Target, a MoaD/ThiS family protein: MALRIKLFGTLAHLAKTHELNIKLEREKPIGEILREYIPNYDKLKDVIIIVNGLRVNEEFLVKEGDEIKVFPVISGG

Starting antibody Fv, with heavy and light chains each numbered sequentially: VH: EVKLVESGPELKKPGETVKISCKASGFTFTYSIINWVKQAPGKGLKWMGWILTYDGETTYADDFKGRFAFSLETSASTAYLQINNLKNEDTATYFCARSLGRSTAFAYWGQGTTLTVSS VL: DIVMTQAPATLSVTPGDRVSLSCRASQSISRSLYWYQQKSHESPRLLLKYASESASGIPSRFSGSGSGSDFTLTINSVEPEDVGMYYCQNHYVDPLTFGGGTKLEIK

The predicted pose of the binder on its target:
Amino acid sequence: MALRIKLFGTLAHLAKTHELNIKLEREKPIGEILREYIPNYDKLKDVIIIVNGLRVNEEFLVKEGDEIKVFPVISGG
Amino acid sequence: EVKLVESGPELKKPGETVKISCKASGFTFTYSIINWVKQAPGKGLKWMGWILTYDGETTYADDFKGRFAFSLETSASTAYLQINNLKNEDTATYFCARSLGRSTAFAYWGQGTTLTVSS
Amino acid sequence: DIVMTQAPATLSVTPGDRVSLSCRASQSISRSLYWYQQKSHESPRLLLKYASESASGIPSRFSGSGSGSDFTLTINSVEPEDVGMYYCQNHYVDPLTFGGGTKLEIK
Repeated sequence: MALRIKLFGTLAHLAKTHELNIKLEREKPIGEILREYIPNYDKLKDVIIIVNGLRVNEEFLVKEGDEIKVFPVISGG
Repeated sequence: EVKLVESGPELKKPGETVKISCKASGFTFTYSIINWVKQAPGKGLKWMGWILTYDGETTYADDFKGRFAFSLETSASTAYLQINNLKNEDTATYFCARSLGRSTAFAYWGQGTTLTVSS
Repeated sequence: DIVMTQAPATLSVTPGDRVSLSCRASQSISRSLYWYQQKSHESPRLLLKYASESASGIPSRFSGSGSGSDFTLTINSVEPEDVGMYYCQNHYVDPLTFGGGTKLEIK
């Protein structure tokens, strides 16, 4: 069972995939994972993170089996 | 500059319907989260839920499941709060707020819409 | 649901005082505790995010501390313009519950 992350819009192009499947040894903050797997994550203006239908910030701990969507925030904000 | 401008004050009777608008400017409306917050007279802030402007996905706090509906008019960069079958306890100021993405913080707020429901 | 409890309910102070406002969460929320100020007849204003990080344009007299379930907003030297309500809010997971608020007033 893996952590599944759907990447939307320009994030998919940046990561060269629409979906990441990541094996976790322990719960981790979602921000750490995105920073590791999305090139230049810290240089992005902003992103929106949805975990199991809930909007979360980067400190939220995720585990294997969670369903995650990440959306880019584009200009003006 | 990011701005959220809400519709004007409403005076309603129990059983009626109201639709409050929140018009956004100064940012790309797509890929935004708009929250709604209720503040009854003399009371604190109560989070009602959010809508994702990408596809209209919504989450409602338990107390706001049922008579409350969030919607969008993306061509007008506008979010809506509709309250059906109005009750006296719906009397409150309703705020829209745009959250930041990574932090989710409510960094931008509308000016609030005052709703009075009385018989 | 995560319950946010603020204390005291009302804080009466003299300009120049150092004051502390308490916010407690019913379970750990890490640093995902945010603070807002609401002056009379105004919209809330974001003061701090992640317990201690200042929002844009916030005076340095506002500082925050805490992690887990116990958090403090400190106003190092209260100004008359700081009168208003202060709310904490859980941002760890939905529902994004607010505390009941602390009213800051000048004696």

All structures and binding changes here were computed predictions, not laboratory measurements.

## Variant 1

Light Leu96→Phe replaced a CDR-L3 residue that only grazed target Arg55. The variant showed improved predicted binding and became the best design so far. Phe96 packed against Arg55, and the backbones of heavy Gly101 and light Asp94 gained hydrogen bonds to the same residue. The larger, flat ring probably supported the arginine better than leucine could.

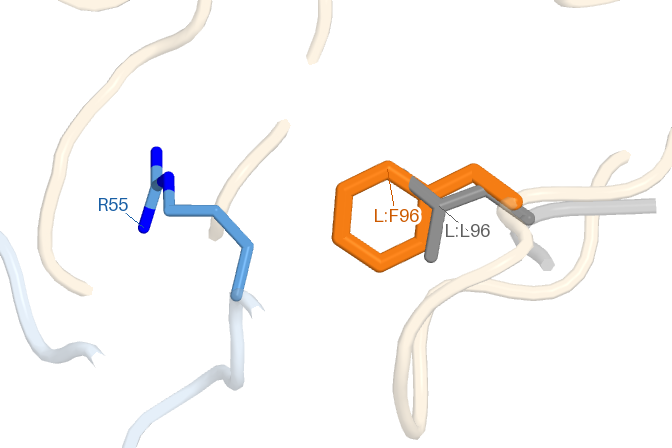
Light Leu96→Phe beside target Arg55, with the old side chain gray, the new one orange and the target blue. Dashes in these pictures mark polar contacts in a single prediction; the text goes by what most predictions agree on, which may be fewer bonds.

## Variant 2

Heavy Leu52→Asn changed a CDR-H2 residue that had packed against target Phe71. The modelled association was stronger than in the best design so far, and the substitution was kept. Asn52 only brushed target Ile50 and Phe71, while heavy Tyr31 stopped packing on Phe71 and heavy Thr59 lost a hydrogen bond. These contacts did not explain the gain.

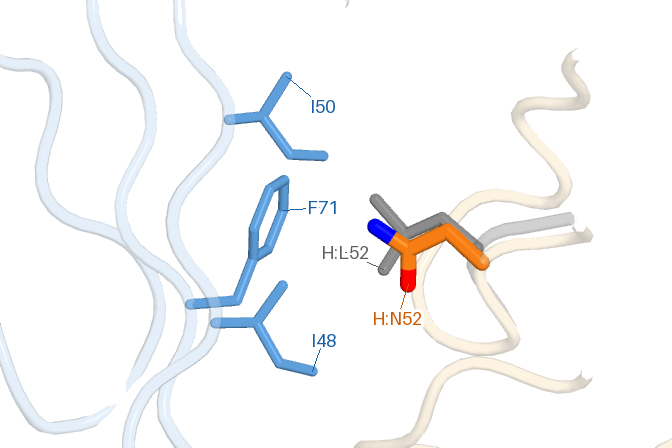
Heavy Leu52→Asn with target Ile48, Ile50 and Phe71.

## Variant 3

The substitutions were heavy Ile33→Glu/light His91→Thr/light Asp94→Ser. Ile33, in CDR-H1, had packed on target Ile48 and Arg55. In CDR-L3, the His91 backbone had hydrogen-bonded to target Asn57, while Asp94 had touched target Leu54 and both packed on and bonded to Arg55.

Predicted affinity increased over the best design so far, and all three were carried forward. Glu33 formed a salt bridge with Arg55 while still packing on Ile48. Thr91 and Ser94 preserved the hydrogen bonds, and light Tyr92 gained a backbone bond to Asn57, although salt bridges to target Lys69 and Glu58 disappeared. Pairing an acid with Arg55 plausibly helped, but no substitution was tested alone.

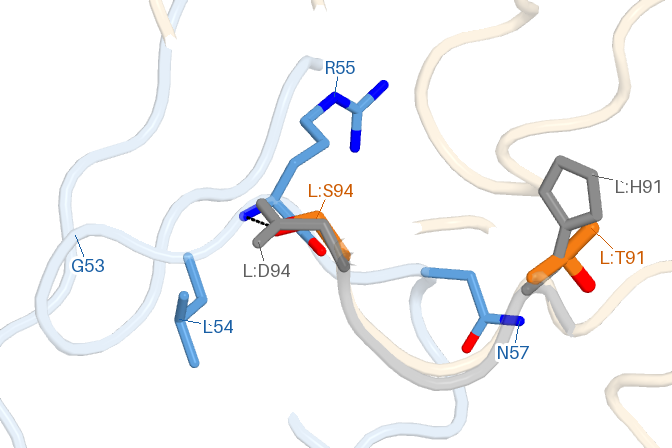
Light Asp94→Ser and His91→Thr with target Gly53, Leu54, Arg55 and Asn57.

## Variant 4

Heavy Glu33→Tyr/heavy Ser103→Phe/light Thr91→Val altered the salt-bridge partner of target Arg55, a CDR-H3 serine that skimmed target Asn57, and a residue whose backbone bonded to Asn57. Benchmarked against the best design so far, the variant ranked far lower for predicted binding and was dropped. No reliable bound arrangement emerged. Losing the charge pair or crowding the interface with aromatic rings could have been responsible.

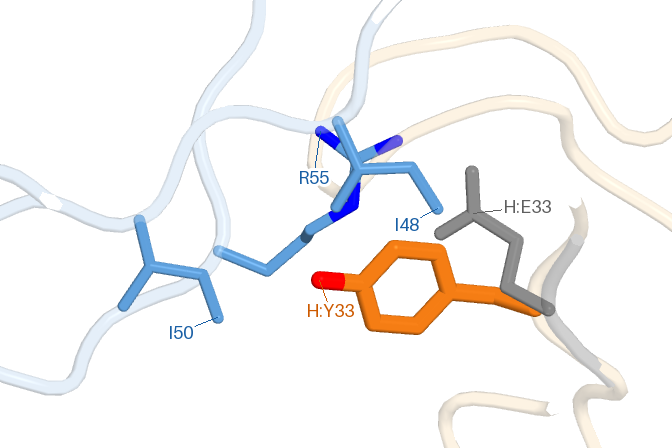
Heavy Glu33→Tyr, overlaid on the earlier design's pose, with target Ile48, Ile50 and Arg55.

## Variant 5

Light Tyr50→His exchanged a CDR-L2 ring that lay against target Glu59. The binder was predicted to bind about as well as before, so Tyr50 stayed. His50 made only marginal contact with Glu59, while heavy Thr28 gained hydrogen bonds to the backbone of target Ile74 and Gly76. The tyrosine's packing seemed to matter little, or those gains offset its loss.

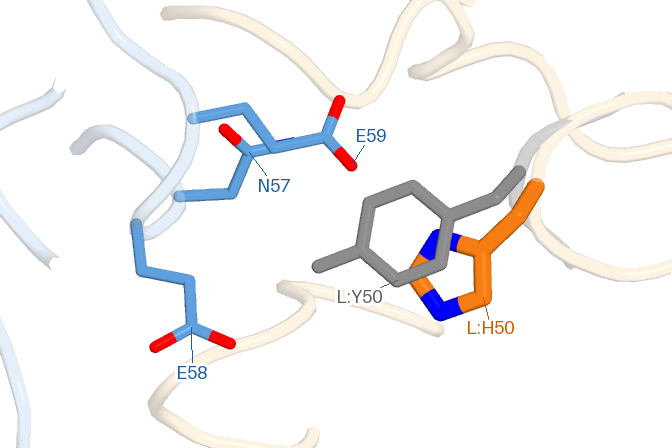
Light Tyr50→His with target Asn57, Glu58 and Glu59.

## Variant 6

This variant combined heavy Asp55→Met/Arg102→Asn/Thr104→Gln. Asp55, in CDR-H2, had only grazed target Phe71. In CDR-H3, Arg102 had hydrogen-bonded to target Tyr41, Leu44, Asp46, Val47 and Glu58, and Thr104 had packed on target Arg55 and Asn57.

The variant showed greatly reduced predicted binding and was set aside. Met55 packed on target Ile50 and Phe71, and Gln104 added a hydrogen bond to Arg55. Asn102 still bonded to Asp46 and Val47 but no longer reached Tyr41 or Leu44, and heavy Glu33 and Trp50 lost packing. The shorter side chain at 102 was one plausible cause.

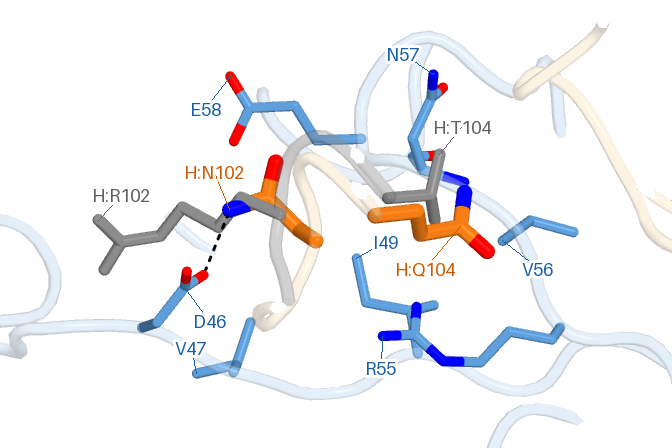
Heavy Arg102→Asn and Thr104→Gln with target Asp46, Val47, Ile49 and Arg55 through Glu58.

## Variant 7

Heavy Glu33→Asp/Asn52→Leu/Leu100→Glu changed the acid contacting target Ile48 and Arg55, the asparagine near target Phe71, and a CDR-H3 residue whose backbone bonded to Arg55. The modelled association was much weaker than in the best design so far, which was retained. Leu52 packed on Ile48 and Phe71, but neither Asp33 nor Glu100 made more than glancing contacts. Aspartate, one methylene shorter than glutamate, may have been too short for the salt bridge. The variant also undid the favorable substitution at 52, so the cause remained ambiguous.

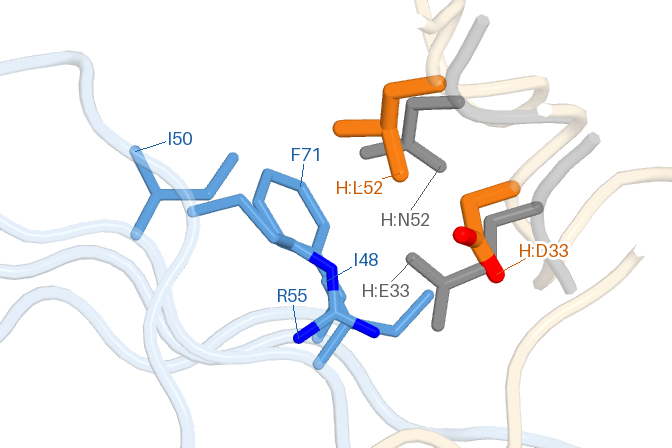
Heavy Asn52→Leu and Glu33→Asp with target Ile48, Ile50, Arg55 and Phe71.

## Variant 8

The substitutions were heavy Asn52→Trp/heavy Tyr54→Gly/light Phe96→Tyr. Asn52 had brushed target Phe71, and Phe96 had rested on target Arg55. Tyr54, in CDR-H2, had covered target Phe8, Phe71 and Pro72 and bonded to the backbone of target Gly9.

Predicted affinity fell sharply relative to the best design so far, and the variant was discarded. Trp52 packed on target Ile48 and Tyr96 remained against Arg55, but Gly54 had no lasting contact. Uncovering that hydrophobic patch was a likely cost, though it was not isolated.

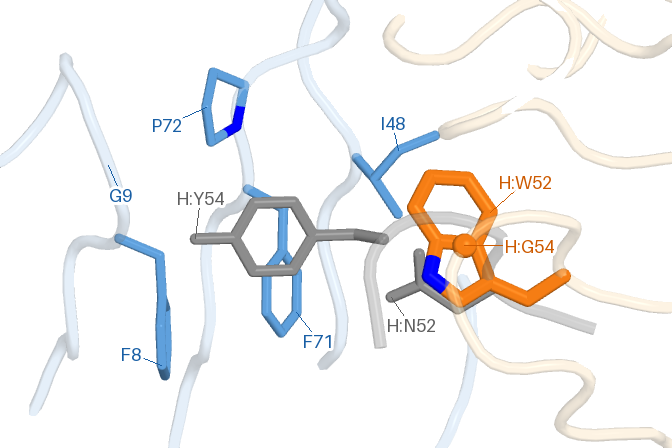
Heavy Tyr54→Gly and Asn52→Trp with target Phe8, Gly9, Ile48, Phe71 and Pro72.

## Variant 9

Light Phe96→Val replaced the ring lying against target Arg55. Compared with the best design so far, the variant ranked far lower for predicted binding, and Phe96 stayed. Val96 made no persistent target contact, and a new hydrogen bond from light Ser30 to target Glu59 did not compensate. Together with the original leucine, this suggested that the position needed enough size to reach Arg55.

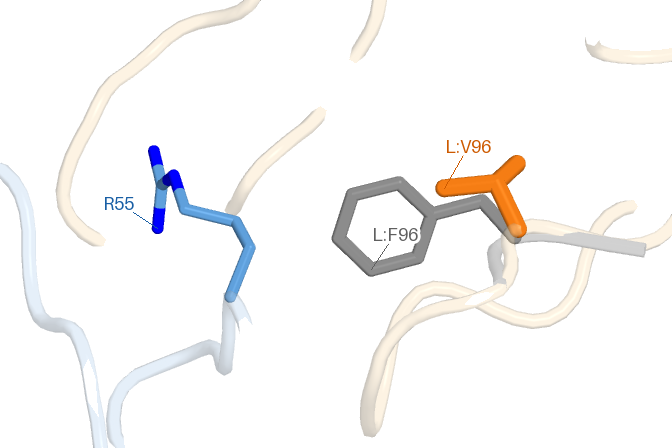
Light Phe96→Val beside target Arg55.

## Variant 10

This variant carried heavy Tyr31→Leu/heavy Thr104→Val/light Val93→Pro. Tyr31, in CDR-H1, had packed on target Pro72, Val73 and Ile74; Thr104 on target Arg55 and Asn57; and Val93, in CDR-L3, on target Leu54, Val56 and Phe60.

The binder was predicted to bind worse than the best design so far, and nothing was kept. Leu31 retained only Ile74, Val104 only Asn57, and Pro93 only Phe60. Light Tyr92 also lost its backbone bond to Asn57. Thinner packing across these sites probably contributed, suggesting that shape mattered as well as hydrophobicity.

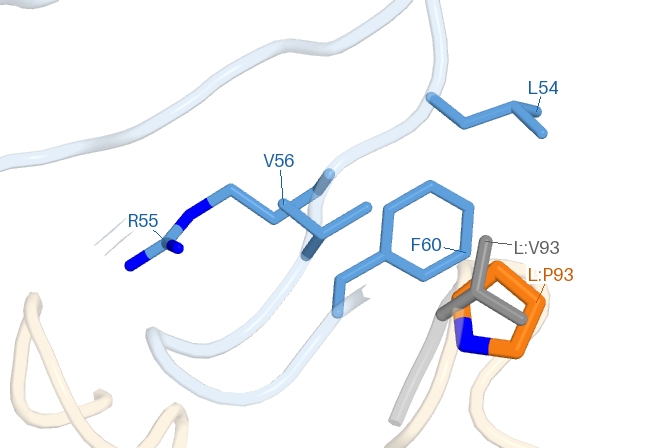
Light Val93→Pro with target Leu54, Arg55, Val56 and Phe60.

## Variant 11

Heavy Glu33→Trp/Trp50→Thr/Gly101→Asn changed residues surrounding target Arg55. Glu33 had supplied the salt bridge, Trp50 in CDR-H2 had packed on it and on target Ile50, and the backbone of Gly101 in CDR-H3 had bonded to it and to target Asp46. The variant showed much poorer predicted binding and was dropped. It had no dependable bound pose, perhaps because so much of the arginine's environment changed at once.

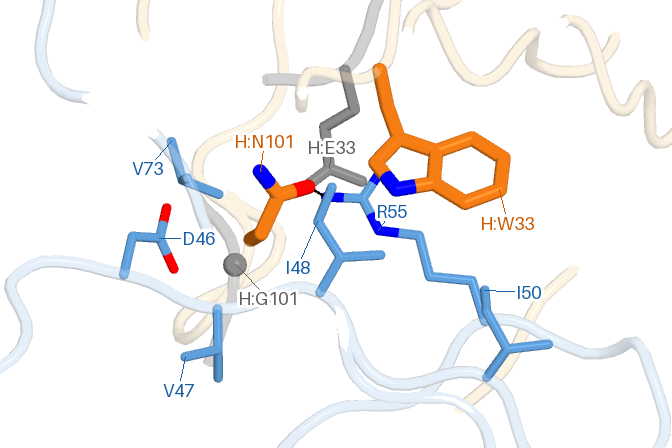
Heavy Gly101→Asn and Glu33→Trp with target Asp46, Val47, Ile48, Ile50, Arg55 and Val73.

## Variant 12

Heavy Gly101→Ala added a methyl group where the backbone bonded to target Asp46 and Arg55. The modelled association was weaker than in the best design so far, so glycine stayed. Ala101 kept those bonds and packed on target Ile48. However, heavy Leu100 and Thr104 lost contacts with Arg55, and heavy Arg102 came near the similarly charged target Arg35. Even a small side chain appeared to disturb the loop's fit.

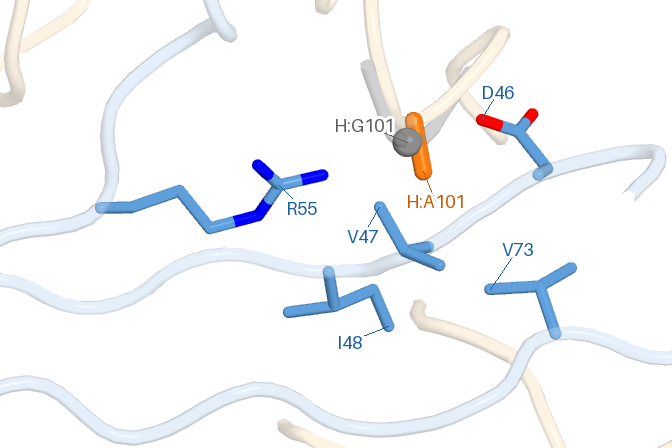
Heavy Gly101→Ala with target Asp46, Val47, Ile48, Arg55 and Val73.

## Variant 13

The substitutions were heavy Ser32→Phe/heavy Gly101→Gln/light Tyr92→Gly. Ser32, in CDR-H1, had skimmed target Ile48, and Gly101 had bonded to target Asp46 and Arg55. Tyr92 had packed on target Phe60 and bonded to the backbone of target Asn57 and Leu61.

Predicted affinity dropped steeply from the best design so far, which stood. Phe32 merely grazed target Val73, and Gly92 kept only the Asn57 bond. Gln101 retained its backbone bonds and packed on Asp46, but heavy Leu100 again lost Arg55 and heavy Arg102 approached target Arg35. Both the disturbed loop and the missing tyrosine ring may have contributed.

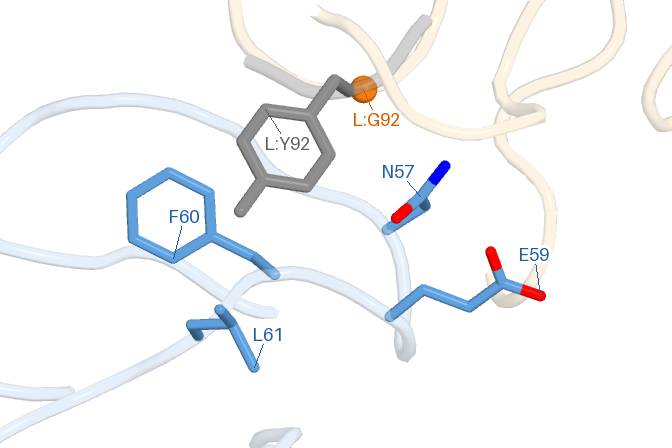
Light Tyr92→Gly with target Asn57, Glu59, Phe60 and Leu61.

## Variant 14

Heavy Gly101→Lys put a long, positive side chain on the residue bonded to target Asp46 and Arg55. Against the best design so far, the variant ranked far lower for predicted binding and was not kept. Lys101 held only the backbone bond to Asp46, without forming a salt bridge. Heavy Leu100 lost Arg55, while heavy Arg102 lost bonds to target Tyr41 and Val47 and neared target Arg35. Bulk and added positive charge probably unsettled the loop more than alanine had.

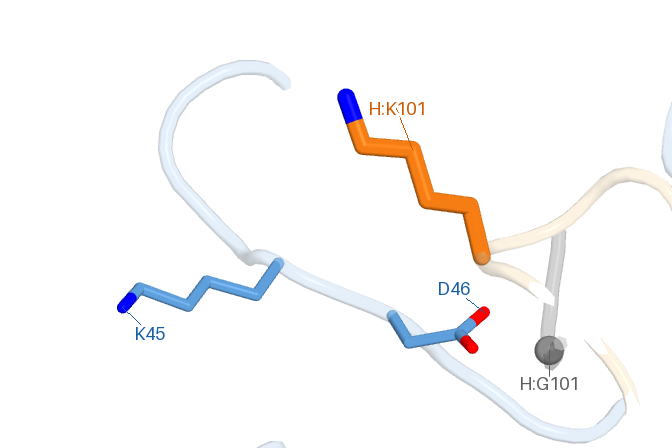
Heavy Gly101→Lys, with the earlier binder overlaid on the new pose, beside target Lys45 and Asp46.

## Variant 15

Heavy Gly101→Ser/Arg102→Asp/Ser103→Asn rewrote part of CDR-H3. Gly101 had bonded to target Asp46 and Arg55, Arg102 to target Tyr41, Leu44, Asp46, Val47 and Glu58, and Ser103 had brushed target Asn57. The binder was predicted to bind worse than the best design so far, and the variant was set aside. Ser101 kept only its Asp46 bond, Asp102 and Asn103 hardly met the target, and heavy Leu100 lost its Arg55 bond. An acid probably suited the neighborhood of Asp46 and Glu58 poorly, though the contacts did not explain why the decline was milder than in variant 6.

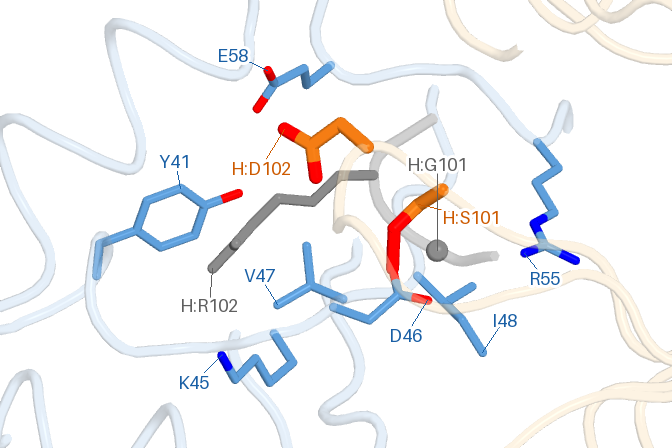
Heavy Arg102→Asp and Gly101→Ser with target Tyr41, Lys45 through Ile48, Arg55 and Glu58.

## Final design

The best design overall was variant 3, carrying heavy Ile33→Glu/Leu52→Asn and light His91→Thr/Asp94→Ser/Leu96→Phe. Its predicted binding was far better than that of the starting design, and its interface was modelled with confidence.

Final sequence: VH: EVKLVESGPELKKPGETVKISCKASGFTFTYSEINWVKQAPGKGLKWMGWINTYDGETTYADDFKGRFAFSLETSASTAYLQINNLKNEDTATYFCARSLGRSTAFAYWGQGTTLTVSS VL: DIVMTQAPATLSVTPGDRVSLSCRASQSISRSLYWYQQKSHESPRLLLKYASESASGIPSRFSGSGSGSDFTLTINSVEPEDVGMYYCQNTYVSPFTFGGGTKLEIK

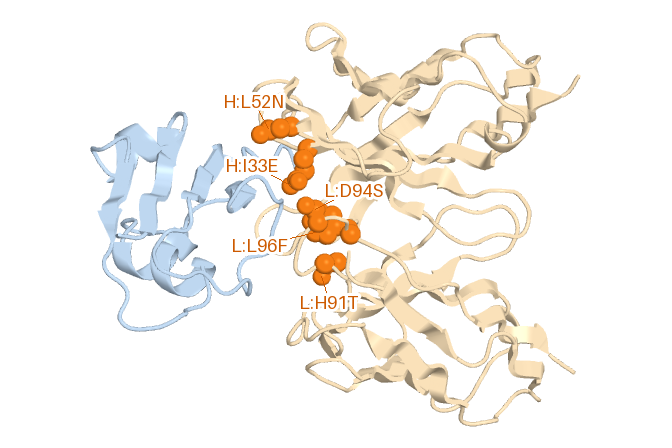
The final complex, with the target pale blue, the binder pale orange and side chains differing from the start as orange spheres.

## What the predictions favored

The predictions favored enclosing target Arg55 with a glutamate at heavy 33, aromatic rings at heavy 50 and light 96, and backbone hydrogen bonds from CDR-H3 and CDR-L3. Single substitutions gave the clearest evidence: phenylalanine over leucine or valine at light 96, glycine over alanine or lysine at heavy 101, and asparagine over leucine at heavy 52. Light 50 accepted tyrosine or histidine.

Combined substitutions suggested, less directly, keeping the long heavy Arg102 for its reach to target Tyr41 and Leu44, and heavy Tyr31 and Tyr54 over the hydrophobic patch of target Phe8 and Phe71 through Ile74. They likewise supported light Tyr92 and Val93 around target Phe60. The changes to avoid were adding any side chain at heavy 101, shrinking light 96, and probably shortening or removing the acid at heavy 33 or stripping away those tyrosine rings.